Student: How does a binder grip a site made mostly of strands, where backbone groups need hydrogen-bond partners and greasy side chains lie among charged ones? The target is an S1 motif domain-containing protein from Halobacteroidaceae, and the binder is a nanobody.

Target: MVEAGDVLEGIVLEVKEKTAVIKFGNKAIEAKVLVDLKVGERVKVKVKGFYNGQLVLKVLKRKDDSGLIDFRV

Starting nanobody: QVQLQESGGGLVQAGGSLRLSCAASGGTISNYAMAWFRQAPGKAREFAAGISRSGGITDYEDSVKGRFTISRDNAKNTMYLQMNSLKPEDTAVYYCAAEEQIITTGGFHPGIFAYWGKGTQVTVSS

The predicted pose of the binder on its target:
Amino acid sequence: MVEAGDVLEGIVLEVKEKTAVIKFGNKAIEAKVLVDLKVGERVKVKVKGFYNGQLVLKVLKRKDDSGLIDFRV
Amino acid sequence: QVQLQESGGGLVQAGGSLRLSCAASGGTISNYAMAWFRQAPGKAREFAAGISRSGGITDYEDSVKGRFTISRDNAKNTMYLQMNSLKPEDTAVYYCAAEEQIITTGGFHPGIFAYWGKGTQVTVSS
Repeated sequence: MVEAGDVLEGIVLEVKEKTAVIKFGNKAIEAKVLVDLKVGERVKVKVKGFYNGQLVLKVLKRKDDSGLIDFRV
Repeated sequence: QVQLQESGGGLVQAGGSLRLSCAASGGTISNYAMAWFRQAPGKAREFAAGISRSGGITDYEDSVKGRFTISRDNAKNTMYLQMNSLKPEDTAVYYCAAEEQIITTGGFHPGIFAYWGKGTQVTVSS
């Protein structure tokens, strides 16, 4: 099970209007996003924790950001 | 660290309009997803509207959808909330909040956001 502070890498499988399906390891989740994702994009995320039993992830970096890529965690 | 300051609150009659601003200093909002929360008297602080870093994705709480519009101007380092067709139940302290890019399996809980303004009062009279 994931815990706060864990770092995961996922791949975006599907982008819908306000949600995305993202595969982390052998599991895919559908999540609400305030981040502009593209199908096929790799994302590195940090587990922020659970709020009301719901997983919250913070995006650490994205390959499609022109300019700066921040690898610090 | 980014610091946030709301402005534009006040007293307005039902049916009126108000535009809130959230100005940032000590950092650039272009690095953050941002949101407006509101807290009515005796109630919990609740999500009202959110906007992605680029502005390409927005989300709204059902009771404000169609009446409120969140926007951002990264060149001015400011986020806005345009509030139209205001109702007495919109009376609340409105807070701007910022966090790096967010993915959640549920709603946007206040605990998700690291940076907050001090709030601005909006009062809608009947």

Tutor: Every structure and outcome here is predicted, not measured. Numbering is sequential along each chain, without an antibody scheme.

At the start, the binder's CDR3 loop pairs its backbone with target Lys32 and Leu34 on one strand and Leu55, Leu57 and Val59 on another. CDR2 meets the target loop carrying Val35 and Asp36. Each design is built on the best so far, the incumbent, and compared with it.

Student: What does I57T do in CDR2?

Tutor: It gives a predicted gain and becomes the incumbent. Binder Ile57 simply rests against target Asp36. Threonine touches target Val33, hydrogen-bonds to the Val35 backbone, and bonds to Asp36 through both side chain and backbone. A branched residue with a hydroxyl probably suits this polar spot better than pure hydrocarbon.

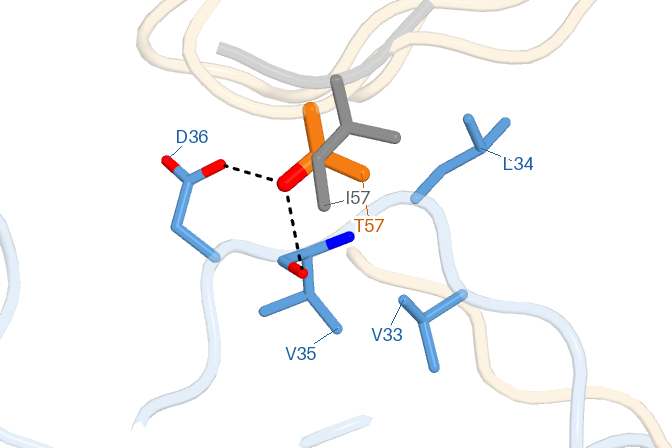
I57T beside target Val33, Val35 and Asp36, with the old side chain gray, the new one orange and target residues blue. Throughout, dashed lines are the polar contacts of just the one model drawn; the text follows the consensus of the predictions, so the two can differ.

Student: And G106D, in CDR3?

Tutor: That is a large predicted loss. Binder Gly106 only grazes target Lys32 and Gln54. Aspartate presses against Gln54, and binder Thr105 loses its hydrogen bond to that residue. Either charge or bulk could be responsible.

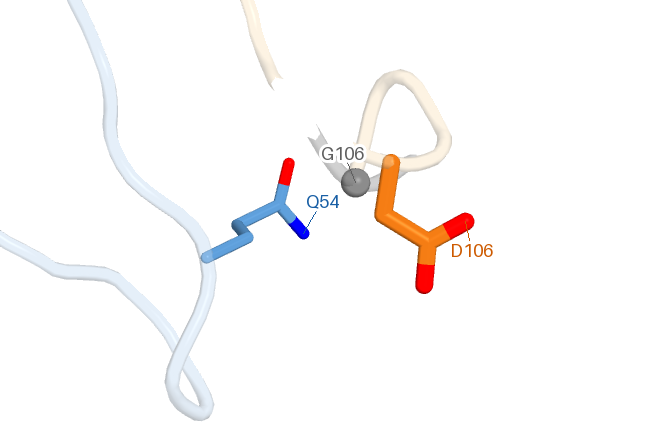
G106D next to target Gln54.

Student: What about G106N+H109K?

Tutor: It scores far below the incumbent. Binder Asn106 also leans on target Gln54, while Lys109 gives up histidine's packing against target Tyr51 and hardly reaches Gln54. This design alone cannot divide the blame.

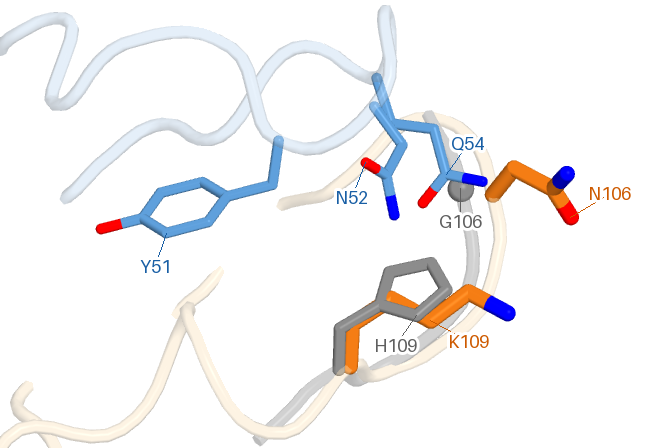
G106N+H109K with target Tyr51, Asn52 and Gln54.

Student: Then G106N by itself?

Tutor: Predicted binding is sharply reduced even without H109K. Asparagine contacts target Gln54, and binder Thr105 again loses its bond there, despite new packing against target Leu55. Since neutral and acidic replacements both suffer, I infer that the loop needs glycine's small size or backbone freedom.

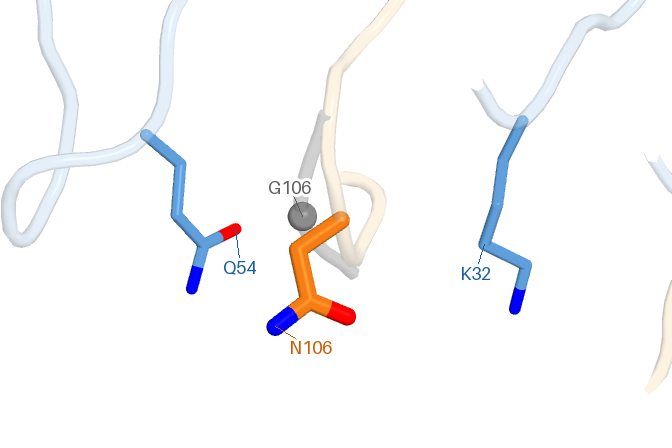
G106N with target Lys32 and Gln54.

Student: How does S54N+I103V fare?

Tutor: It is predicted to be strongly deleterious. In CDR2, Asn54 loses serine's hydrogen bond to target Asp36. In CDR3, Val103 keeps the backbone bond to target Leu57 and packs against Val33 and Leu57, but lacks isoleucine's reach to Ile22, Val35 and Val59. The missing bond, the underfilled hydrophobic patch or both may matter.

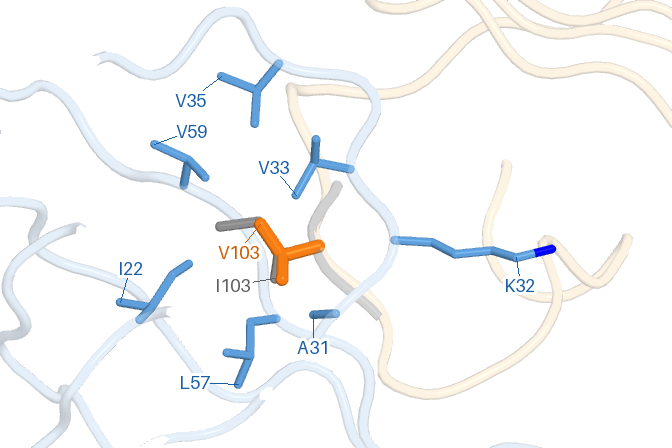
I103V among target Ile22, Val33, Val35, Leu57 and Val59.

Student: What happens with I112F, farther along CDR3?

Tutor: It scores below the incumbent. Both side chains lie against target Tyr51 and Val56, so the ring finds no new partner. Around it, binder Glu99 switches its salt bridge from target Lys48 to Lys58, and hydrogen bonds to target Tyr51 and Gln54 rearrange. The extra bulk may displace its neighbours.

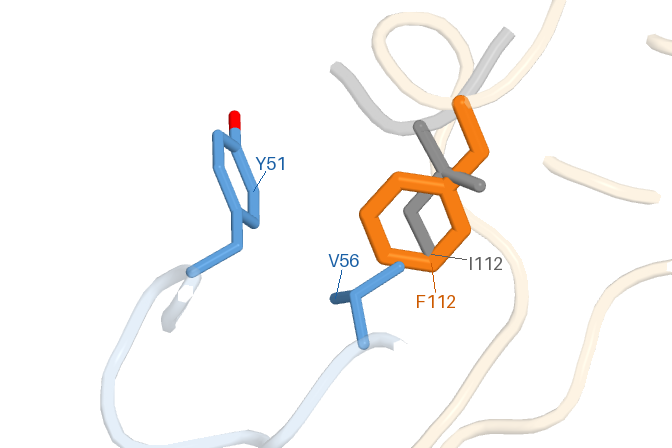
I112F against target Tyr51 and Val56.

Student: And I102V, also in CDR3?

Tutor: A large predicted loss follows. Either residue makes the backbone bond to target Leu34. Elsewhere, target Gln54 trades a hydrogen bond with binder Thr105 for one with the binder's Gly107 backbone. These contacts do not explain so large an effect.

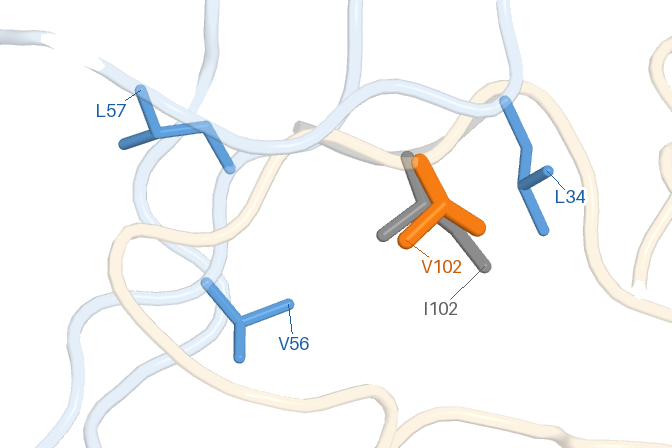
I102V near target Leu34, Val56 and Leu57.

Student: What does the same substitution do in CDR2, as I51V?

Tutor: Predicted binding is essentially unchanged, and the incumbent stays. Both residues merely brush target Leu34, so there is probably little interface to lose.

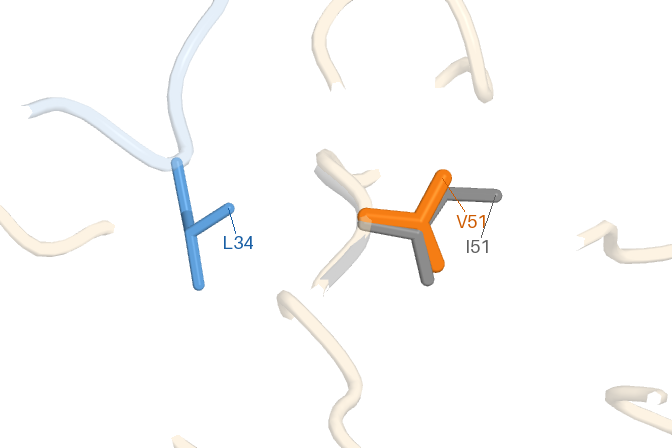
I51V near target Leu34.

Student: Back in CDR3, what about T104A?

Tutor: It is predicted to be neutral and is not kept. Alanine retains the backbone bond to target Lys32, but loses threonine's hydrogen bond to the target Leu55 backbone and its contact with Val56. Binder Ile102 gains packing against target Leu34. Threonine's side-chain contacts seem dispensable, or at least easily offset.

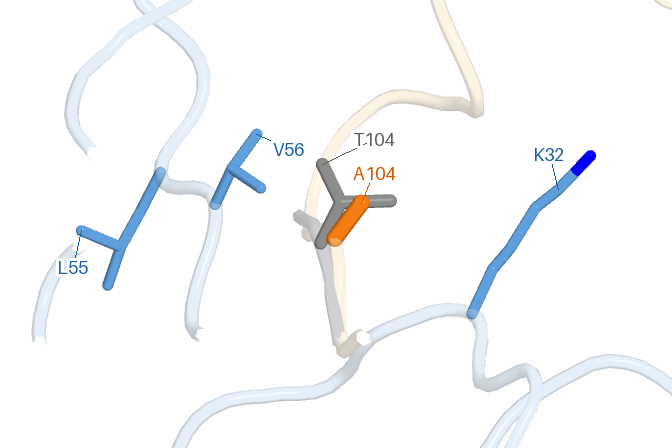
T104A with target Lys32, Leu55 and Val56.

Student: And R53I+T104R?

Tutor: The pair scores far below the incumbent. Beforehand, binder Arg53 in CDR2 only skims target Asp64, whereas Thr104 sits within the strand pairing. The variant cannot be placed reliably, so its contacts are unknown. Arginine may crowd the paired strands, but neither change is isolated.

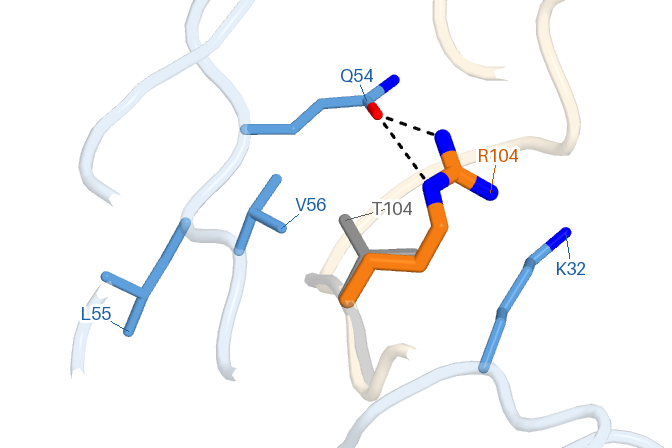
T104R with target Lys32, Leu55 and Val56.

Student: How about T104D alone?

Tutor: Predicted binding is greatly reduced, again without a trustworthy bound arrangement. Binder Thr104 lies by target Val56 and the Leu55 backbone. A carboxylate there would plausibly shed water without finding good replacement partners.

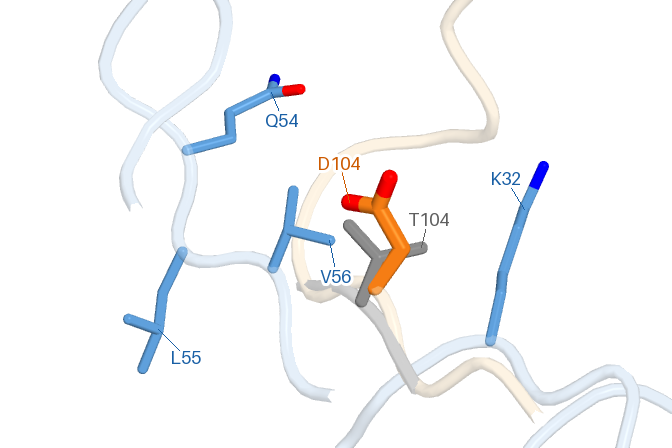
T104D with target Lys32, Leu55 and Val56.

Student: What comes of S54T in CDR2?

Tutor: Predicted binding is improved, and the change joins I57T in the incumbent. Threonine keeps serine's hydrogen bond to target Asp36, which asparagine lost in the earlier pair. No new contact explains the gain, though branching might steady the hydroxyl.

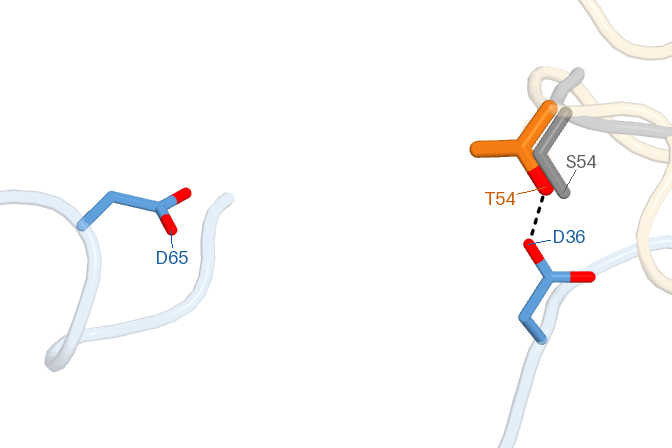
S54T with target Asp36 and Asp65.

Student: And E100D in CDR3?

Tutor: It scores about level with the incumbent, so binder Glu100 stays. Both acids lie against target Lys58 and form a salt bridge with it, suggesting some freedom in length. Binder Ala33 loses contact with target Leu34 at no evident cost.

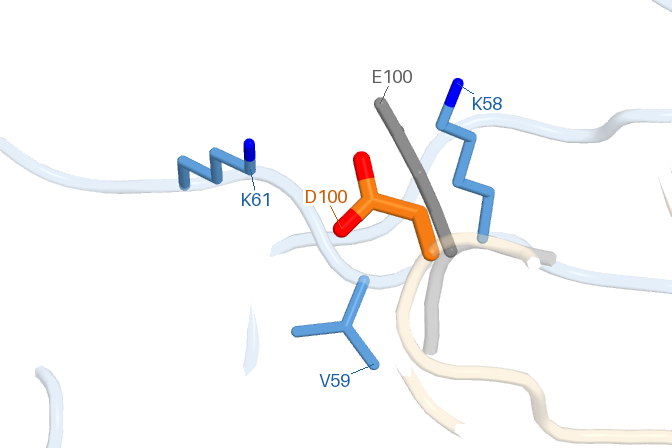
E100D near target Lys58, Val59 and Lys61.

Student: What does T105Y do?

Tutor: It brings a large predicted loss. Tyrosine preserves backbone pairing with target Leu55, but loses threonine's side-chain hydrogen bonds to target Gln54 and the Leu55 backbone. Binder Thr104 also slips off target Val56. Tyrosine's hydroxyl probably sits too far from the main chain to substitute.

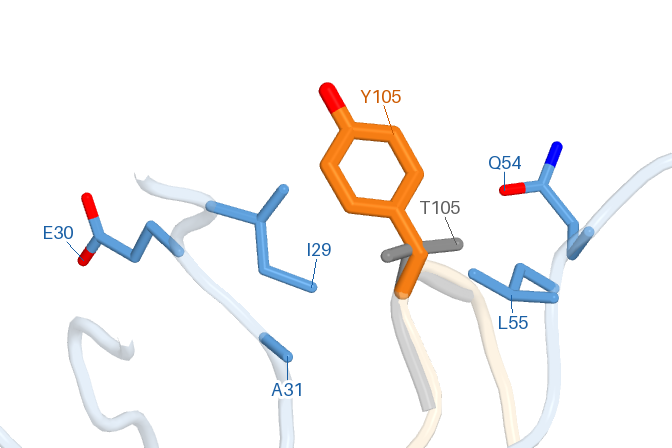
T105Y with target Ile29, Gln54 and Leu55.

Student: How does I102Q+F108R turn out?

Tutor: It is predicted to be highly deleterious. In the incumbent, binder Ile102 pairs with the target Leu34 backbone, and binder Phe108 covers target Lys32, Val33 and Leu34. No dependable complex emerges for the variant. Putting polar residues beside this greasy stretch is a plausible cause, though their separate effects are unknown.

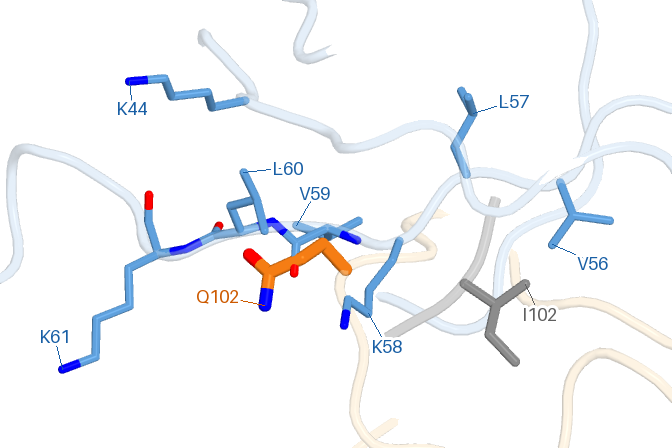
I102Q laid onto the earlier design's pose, near target Val56, Leu57 and Lys58.

Student: Returning to CDR2, what about S52N?

Tutor: That design scores far below the incumbent. Asparagine keeps serine's contact with target Val35 and bond to Asp36, and even adds packing against Leu34. However, binder Thr57 loses its bond to the target Val35 backbone and its own backbone bond to Asp36. The salt bridge from binder Asp62 to target Lys18 goes too. A larger residue seems to gain contact at its neighbours' expense.

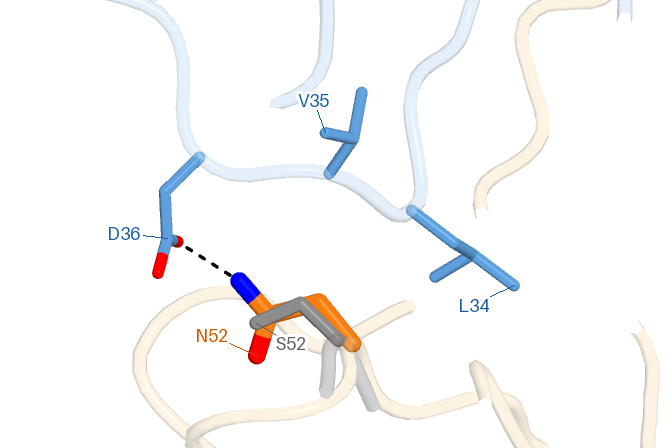
S52N beside target Leu34, Val35 and Asp36.

Student: And T57I, now that binder Thr54 is present?

Tutor: The reversal is a large predicted loss. Isoleucine makes only glancing contact with target Val33 through Asp36, and threonine's hydrogen bonds vanish. Binder Ser52 also lets go of target Val35 and Asp36, which suggests that these small CDR2 residues work as a network.

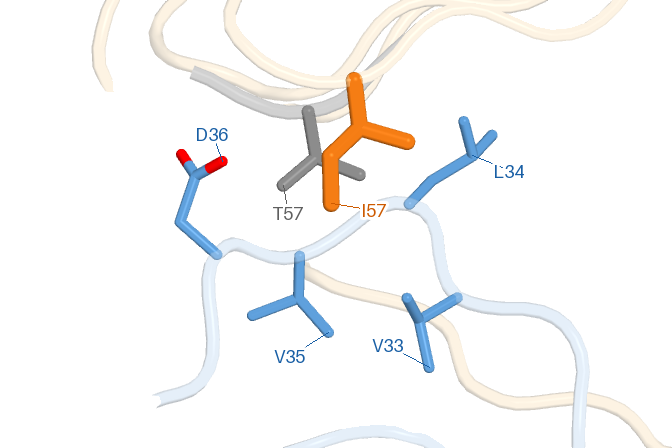
T57I beside target Val33 through Asp36.

Student: What about T104E?

Tutor: Predicted binding is much reduced. Glutamate keeps the backbone bond to target Lys32 and the contact with Val56, but loses the bond to the Leu55 backbone. Binder Ile103 also loses packing against target Leu57. Because alanine drops the same hydrogen bond harmlessly, charge or bulk is the likelier problem.

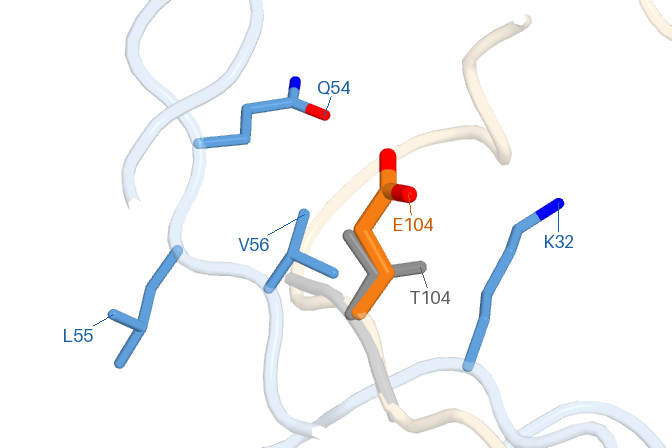
T104E with target Lys32, Leu55 and Val56.

Student: And Q101E+T104S?

Tutor: The pair is predicted to be beneficial and is carried forward. Binder Glu101 keeps glutamine's packing against target Val35 and Val59 and its backbone bond to Val59, while adding a salt bridge to target Arg62. Binder Ser104, like alanine, retains just the backbone bond to target Lys32. Binder Ile112 also gains contacts with target Lys48. The salt bridge is an appealing explanation, but neither change appears alone.

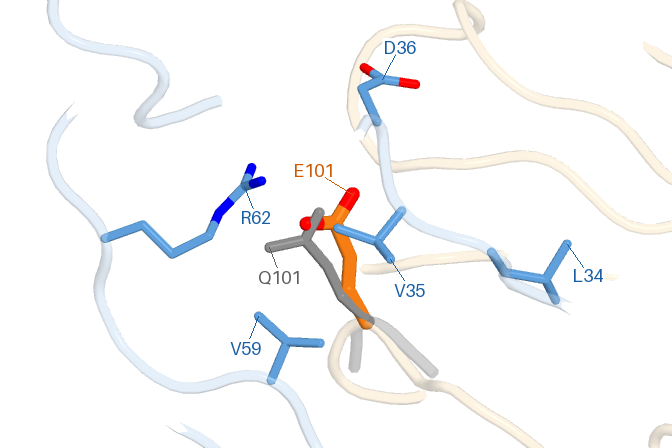
Q101E with target Val35, Val59 and Arg62.

Student: Which design is best overall?

Tutor: The one carrying S54T+I57T+Q101E+T104S. It scores far above the start, and its interface is predicted with confidence.

Final nanobody: QVQLQESGGGLVQAGGSLRLSCAASGGTISNYAMAWFRQAPGKAREFAAGISRTGGTTDYEDSVKGRFTISRDNAKNTMYLQMNSLKPEDTAVYYCAAEEEIISTGGFHPGIFAYWGKGTQVTVSS

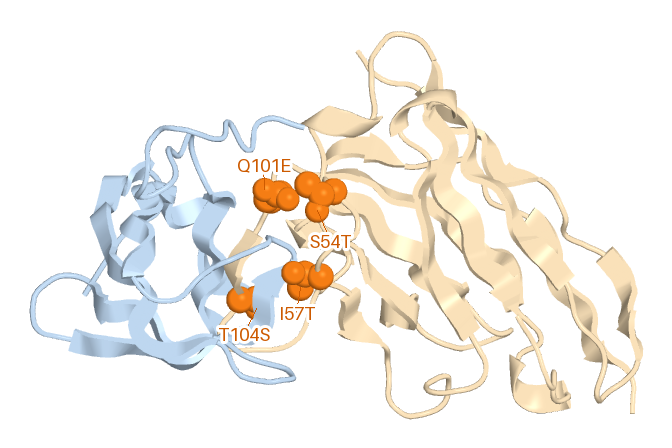
The final complex, with the target pale blue, the binder pale orange and side chains that differ from the start as orange spheres.

Student: So what does this target want from a binder?

Tutor: The predictions favor a CDR3 whose residues 101 to 105 pair with the target's backbone, supported by hydrophobic side chains. Binder Ile103 fills the patch around target Ile22, Val33, Leu57 and Val59. Binder Ile102 and Phe108 cover target Leu34, and binder Ile112 meets target Tyr51 and Val56. Acids at binder positions 99 to 101 complement target Lys48, Lys58 and Arg62.

They also favor a small, uncharged residue at binder position 104, threonine at 105 and glycine at 106. In CDR2, the preference is for compact hydroxyl-bearing residues, Ser52, Thr54 and Thr57, gathered around target Asp36.

They argue against shortening binder Ile102, putting acids at 104, replacing Gly106 with aspartate or asparagine, adding rings at 105 or 112, and disturbing the CDR2 hydrogen bonds with larger or greasier side chains.